Designing a minibinder against a halobacterial output domain

The target, a halobacterial output domain-containing protein from Actinomycetota, presents a mostly helical site where tyrosines and aliphatic side chains lie among charged and hydroxyl-bearing residues. A binder has to cover the nonpolar surface without stranding polar groups away from water. All structures and binding effects here are computed with a model, not measured.

The target sequence is: MYELTWRYGDEHVTVPLRDLTPDGLLDAAANADMDYSIFSDLFLVRLLYSLTYQVLTHGRAEVSVDGVGELVVRRAA

The starting 86-residue binder is: GKVKVIDEDGKTEIYEPEDLGLDSVSGPKTDEEIEALVLVAALIFLFLNSKDAKNYSVEDATLKKLSDNEYEVTVKGKKHLIVLIQ

A model of the two together, with the target as the first chain:
């Protein structure tokens, strides 16, 4: 179980991320009301596995996405 | 360096680290970073070569180190040989 935090401007929202799968990421994005219409299959895969790599290596991920904001993933407490 | 993935049918792909979403790092990778690279390579391979990629997660994968440059990653019973190429 993980948490996804979307930071944009001076605001943020945190939603559950049930797993590190493409569907898990899309469900979290929907629950955060993120505009993920720009997420092609290739973009989704590269984003997911960049997040996955950082979680596996550092216990936490942080990725900036142009036009969207910052995505932070951590294990749920 | 490059990462070669070979499935049970012999299908082979070779990936650059940047294709796997890795940050640029000028130093040598730790064992944990290498294992993360290997796991991610197998999952990307499955996503690109399987219609069921949306059903696979890192929790579905197990890793076995075979040698200094070879790993076996099993995802939902599907075995992959991963070879690190200089």
């Amino acid at each position: 179980m993980y948490e996804l935090t979307w930071r944009y401007g001076d605001e943020h929202v945190t939603v559950p991320l049930r797993d590190l799968t493409p569907d898990g990421l899309l469900d979290a994005a929907a629950n955060a009301d993120m505009d993920y219409s720009i997420f092609s299959d290739l973009f989704l895969v590269r984003l997911l596995y960049s997040l996955t790599y950082q979680v596996l290596t550092h216990g936490r991920a942080e990725v900036s996405v142009d036009g969207v904001g910052e995505l932070v993933v951590r294990r749920a407490a | 360096g490059k990462v070669k993935v070979i499935d049970e049918d012999g299908k082979t792909e070779i990936y650059e680290p940047e294709d796997l979403g890795l940050d640029s790092v000028s130093g040598p990778k730790t064992d944990e970073e290498i294992e993360a690279l290997v796991l991610v390579a197998a999952l990307i391979f499955l996503f690109l070569n399987s219609k069921d990629a949306k059903n696979y997660s890192v929790e579905d994968a197990t890793l076995k180190k075979l040698s200094d440059n070879e790993y076996e990653v099993t995802v939902k019973g599907k075995k992959h040989l991963i070879v690190l190429i200089q």

The binder initially lays its first helix across target V45, Y49, Y53, L56 and T57, with loops adding contacts around it. Each variant is made from the best design so far, the baseline, and compared with it.

We begin with E33M, V40K and I44W, all in that helix. Binder E33 rests on target T57, V40 on target Y49 and Y53, and I44 on target Y49. The variant is predicted to underperform the baseline and is dropped. It has no reliable pose to inspect, though a charge and a bulky indole may both be hard to accommodate against the tyrosines.

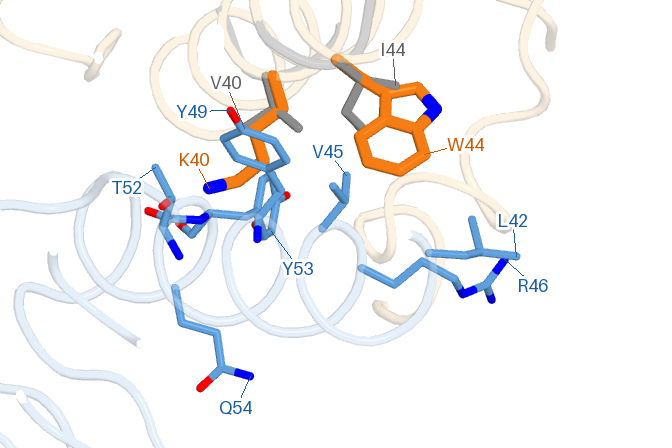
Binder I44W and V40K are laid onto the earlier pose near target V45, Y49 and Y53, with old side chains gray, new ones orange and target residues blue. The close-ups each come from a single predicted structure, whose polar contacts are dashed; only those that persist from model to model count as bonds in the text.

L20F changes a binder loop leucine that only grazes target Y49 and S50. For predicted binding, the mutation is highly beneficial, and it enters the baseline. The new ring lies against target R46, plausibly because an aromatic face suits both the arginine's aliphatic stem and its flat, charged tip.

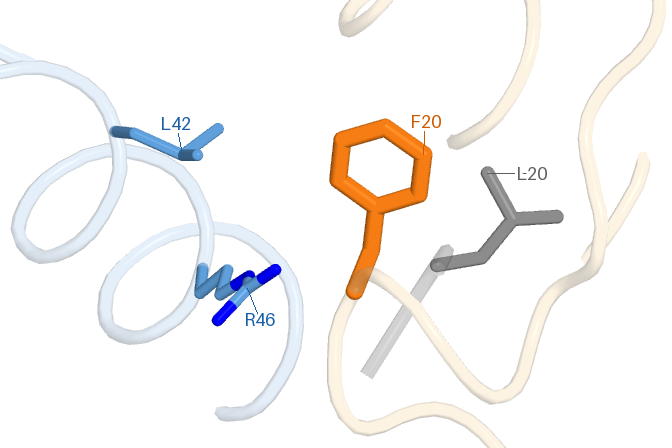
Binder L20F is shown with target L42 and R46.

E33N shortens and neutralizes the helix glutamate that leans on target T57. The model calls this a probable impairment, so E33 stays. Asparagine still meets the threonine, and the contacts do not explain the loss.

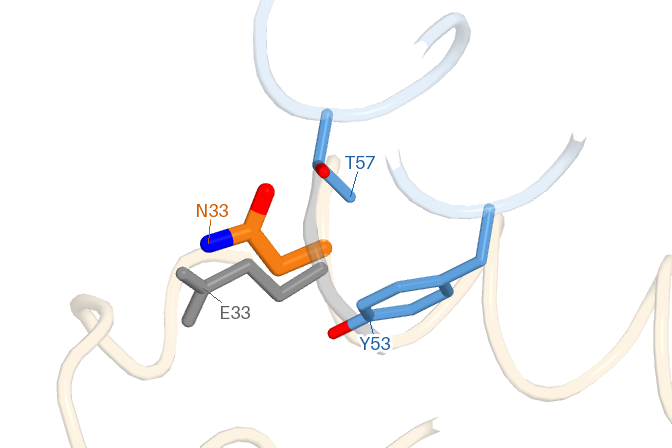
Binder E33N is shown with target Y53 and T57.

L43Y replaces a helix leucine sitting against target Y49. With it, the binder is predicted to bind much less tightly, and the leucine is retained. The new tyrosine hydrogen-bonds to the backbone of target L20, but gives up the Y49 packing, and binder N55 stops resting on target D23. The hydrogen bond apparently does not repay the cost of fitting a larger ring.

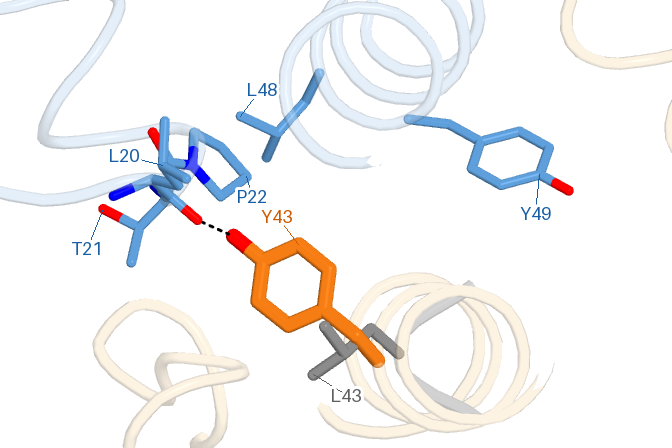
Binder L43Y appears beside target L20, P22 and Y49.

D23L makes a binder loop aspartate hydrophobic where it brushes target Y53. Computed affinity is similar to the baseline's, and the mutation is not adopted. Leucine's contact is just as marginal, so it probably buries little surface.

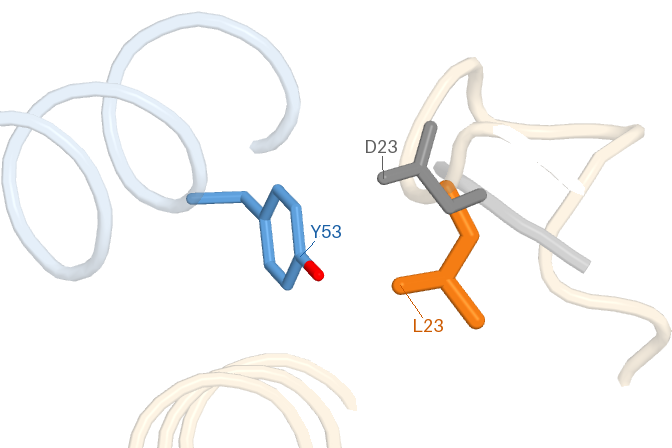
Binder D23L appears beside target Y53.

L39W, L43W and K54H come together. In the binder helix, L39 skims target L56 and L43 lies against target Y49, while loop residue K54 shares a backbone-to-backbone hydrogen bond with target D23. Predicted affinity goes down sharply, and the baseline holds. No dependable pose emerges. Crowding at position 43 would agree with L43Y, but any of these mutations could contribute.

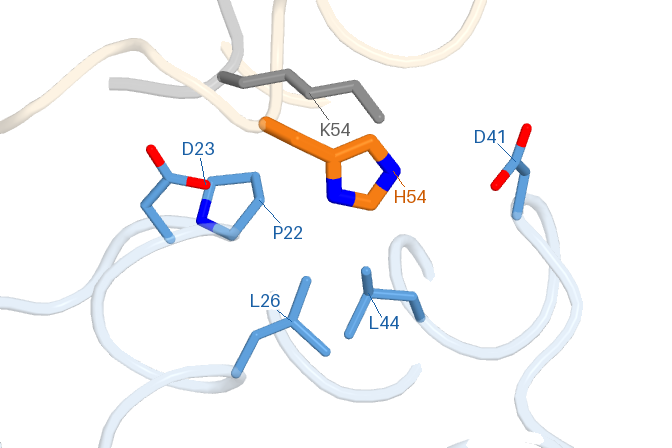
Binder K54H is shown near target P22, D23 and D41.

K29D reverses the charge of a loop lysine in glancing contact with target Y53. This variant is predicted to underperform the baseline by a wide margin and is discarded. The aspartate has no persistent target contact. Losing so faint a touch hardly explains the result, and an effect on the loop's shape or electrostatics is only a guess.

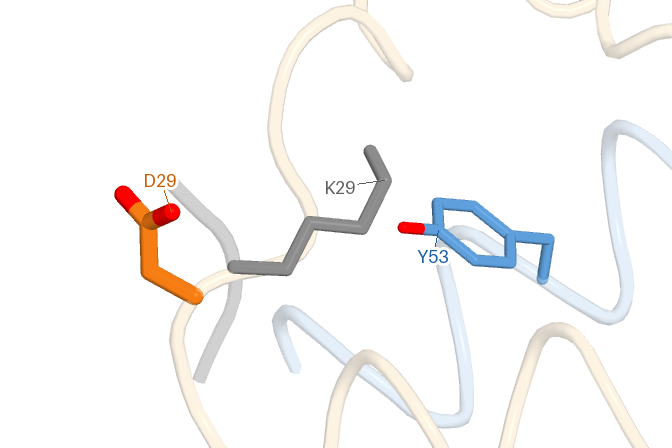
Binder K29D is shown with target Y53.

E33I, N55R and E59W alter the helix contact with target T57, a loop contact with target D23 and a loop hydrogen bond to target Y2, respectively. For modelled binding, the combination is very harmful, and none of it is kept. The binder cannot be placed with confidence. Replacing several polar partners at once may be costly, but I cannot divide the blame.

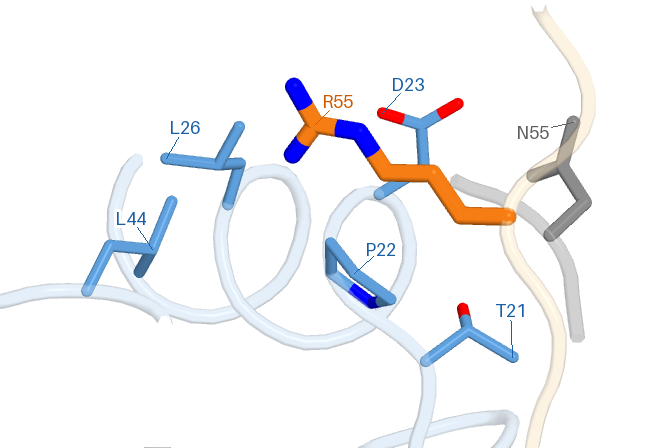
Binder N55R is laid onto the earlier pose near target T21, P22 and D23.

I44H puts an imidazole where the helix isoleucine meets target Y49. The prediction is a probable improvement, and H44 joins F20 in the baseline. Histidine keeps the tyrosine contact and also reaches target V45, while binder N55 gains a hydrogen bond to target T21. A compact, flat ring seems to fit here. The earlier tryptophan may have been too large, though it was never tested alone.

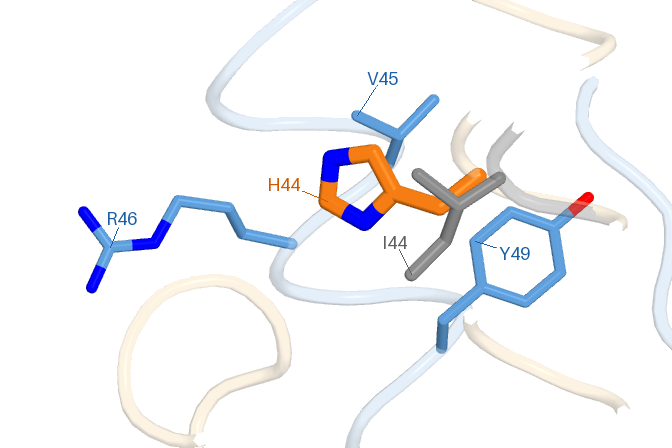
Binder I44H appears with target V45, R46 and Y49.

S26N changes a loop serine with no lasting contact with the target. With this mutation, the binder is expected to bind about as tightly, and S26 remains. Asparagine finds no steady partner either, as one would expect outside the interface.

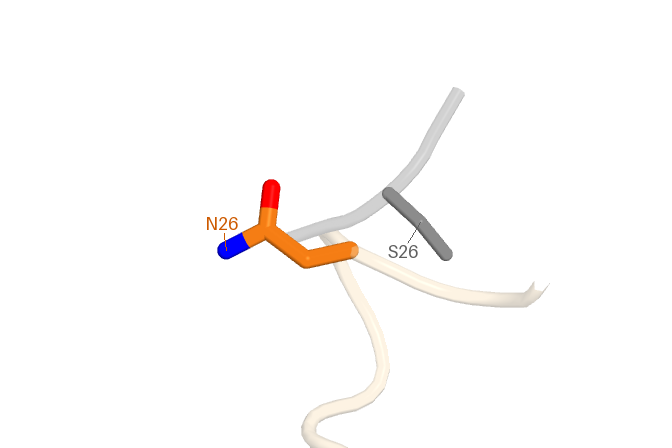
Binder S26N is shown with no target residue close enough to draw.

Next come L22Y, K29A and L48H. In the binder loops, L22 lies on target Y53 and K29 now has no stable contact, while helix residue L48 covers target V45. Computed affinity is far lower than the baseline's, so the set is dropped. Binder Y22 still meets target Y53, but H48 leaves target V45 and only brushes target L42. Binder F47 also loses target D41, and N55 loses target T21. Giving up leucine against valine is a plausible cause, though not an isolated one.

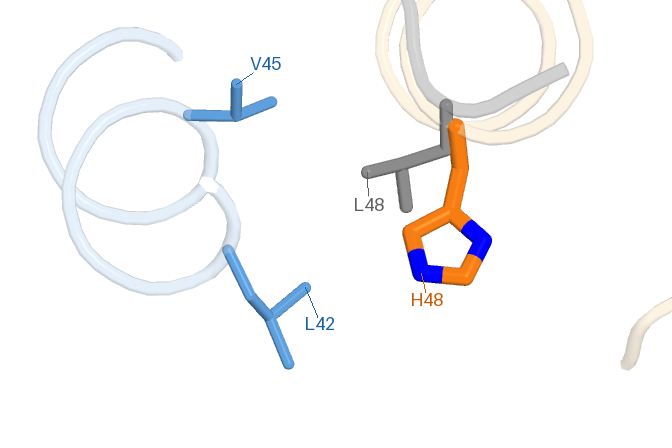
Binder L48H appears with target L42 and V45.

D19S, L43A and F47N all shrink side chains. Binder loop residue D19 grazes target R46, and in the helix L43 meets target Y49 while F47 spans target P22, D41 and V45. Predicted affinity falls steeply, leaving the baseline unchanged. Both A43, through its backbone, and N47 hydrogen-bond to target Y49 and sit against it, and binder E59 regains its bond to target Y2. However, N47 keeps only P22 of the ring's former partners, and binder N55 loses its bond to target T21. The new hydrogen bonds probably cannot make up for the lost coverage.

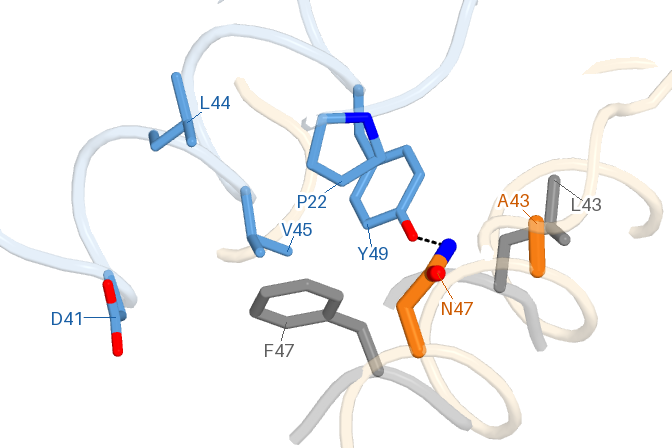
Binder F47N and L43A are shown with target P22, D41, V45 and Y49.

E33N returns, now alongside H44, with the glutamate still resting on target T57. It is again predicted to underperform the baseline and is left out. Asparagine preserves the local contact, while binder N55 trades target T21 and the backbone of target D23 for a different hydrogen bond to D23. The repeat suggests that glutamate's length or charge matters, though the local contacts do not show how.

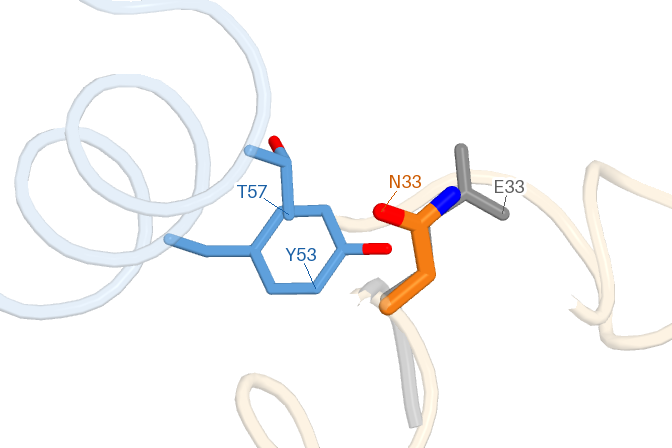
Binder E33N appears beside target Y53 and T57.

S24G, A41N and F47R are made together. Neither binder loop residue S24 nor helix residue A41 engages the target steadily, whereas F47 covers target P22, D41 and V45. For predicted binding, the set is strongly beneficial, and all three enter the baseline. N41 lies against target Y49 and hydrogen-bonds to it, R47 keeps target V45 and bonds to the backbone of target L20, and G24 has no steady contact. Elsewhere, binder F20 settles against target R46 and Y49, and D19 gains a backbone hydrogen bond to that arginine, while binder L43 and V58 release target Y49 and L56, respectively. Arginine may offer what asparagine at 47 could not, a long stem for the valine with a donor at its end, but no single mutation can take the credit.

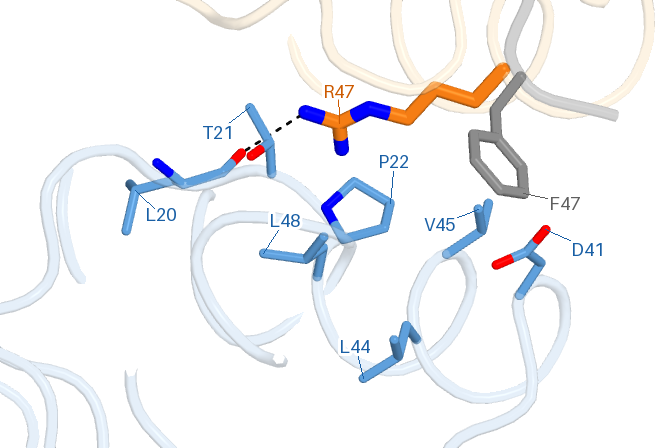
Binder F47R is shown with target L20, P22, D41 and V45.

F20M, V40L and N55H change the loop ring on target R46 and Y49, the helix valine against target Y49, T52 and Y53, and the loop asparagine bonded to target T21 and D23. The model indicates a probable impairment, a large one, and the set is rejected. L40 keeps the valine's partners, but M20 holds only target Y49, and H55 scarcely reaches target T21 and D23. Binder D19 loses its bond to target R46, and H44 comes away from target V45 and R46. Losing the ring and the amide's hydrogen bonds could both contribute.

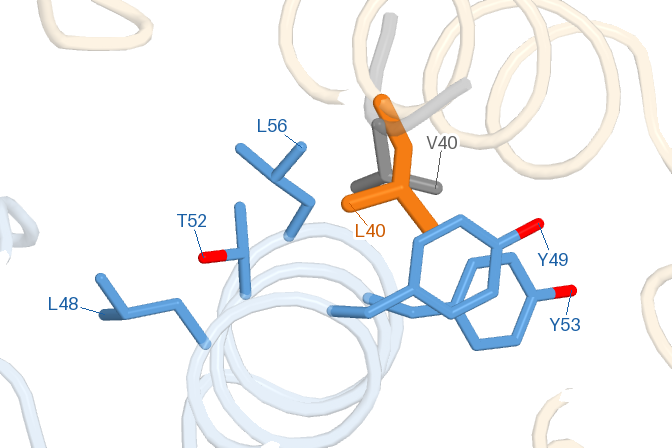
Binder V40L appears with target Y49, T52 and Y53.

F20L restores the original leucine where the ring contacts target R46 and Y49. With it, the binder is predicted to bind less tightly, so F20 stays. Leucine reaches only the tyrosine. Binder D19 loses its bond to target R46, L22 leaves target Y49, and V40 leaves target Y53. New hydrogen bonds from binder H44 and R47 to target Y49, and contact between E33 and target Y53, apparently do not compensate. This supports the idea that the ring secures the loop against the target's arginine.

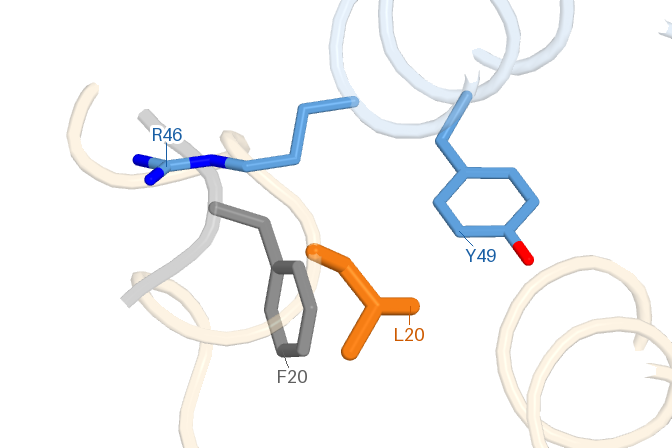
Binder F20L is shown near target R46 and Y49, with the old binder laid onto the new pose.

The best design carries L20F, S24G, A41N, I44H and F47R. It is predicted to bind far better than the start, with a confidently modelled interface.

Its sequence is: GKVKVIDEDGKTEIYEPEDFGLDGVSGPKTDEEIEALVLVNALHFLRLNSKDAKNYSVEDATLKKLSDNEYEVTVKGKKHLIVLIQ

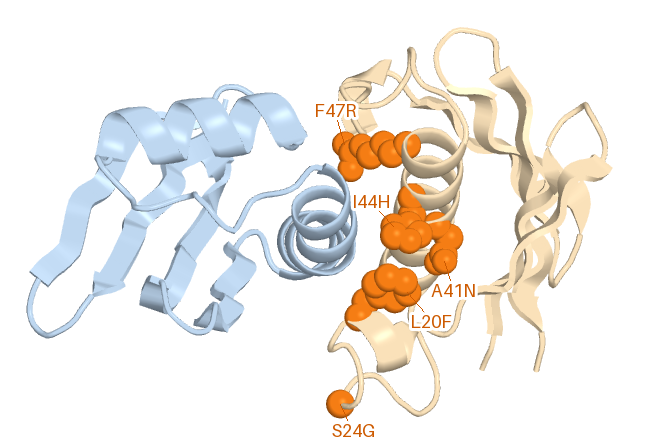
The final complex has the target in pale blue, the binder in pale orange and the side chains that differ from the start as orange spheres.

The predictions favor nonpolar cover for the target's V45, Y49 and Y53, supplied by binder L22, A36, L37, V40 and L48. The clearest preferences, each tested alone, are phenylalanine at binder position 20 against target R46 and histidine at 44 against target V45 and Y49. An amide at 41 for target Y49 and a long arginine at 47 for the backbone of target L20 are favored as a set with G24. Around these, the best design keeps binder E33 on target T57, K54 salt-bridged to target D23 and D41, N55 bonded to target T21 and D23, and E59 bonded to target Y2. The predictions argue against asparagine at binder position 33, tyrosine at 43 and aspartate at 29, and more tentatively against histidine at 48 or 55 and shrinking 43 and 47 together.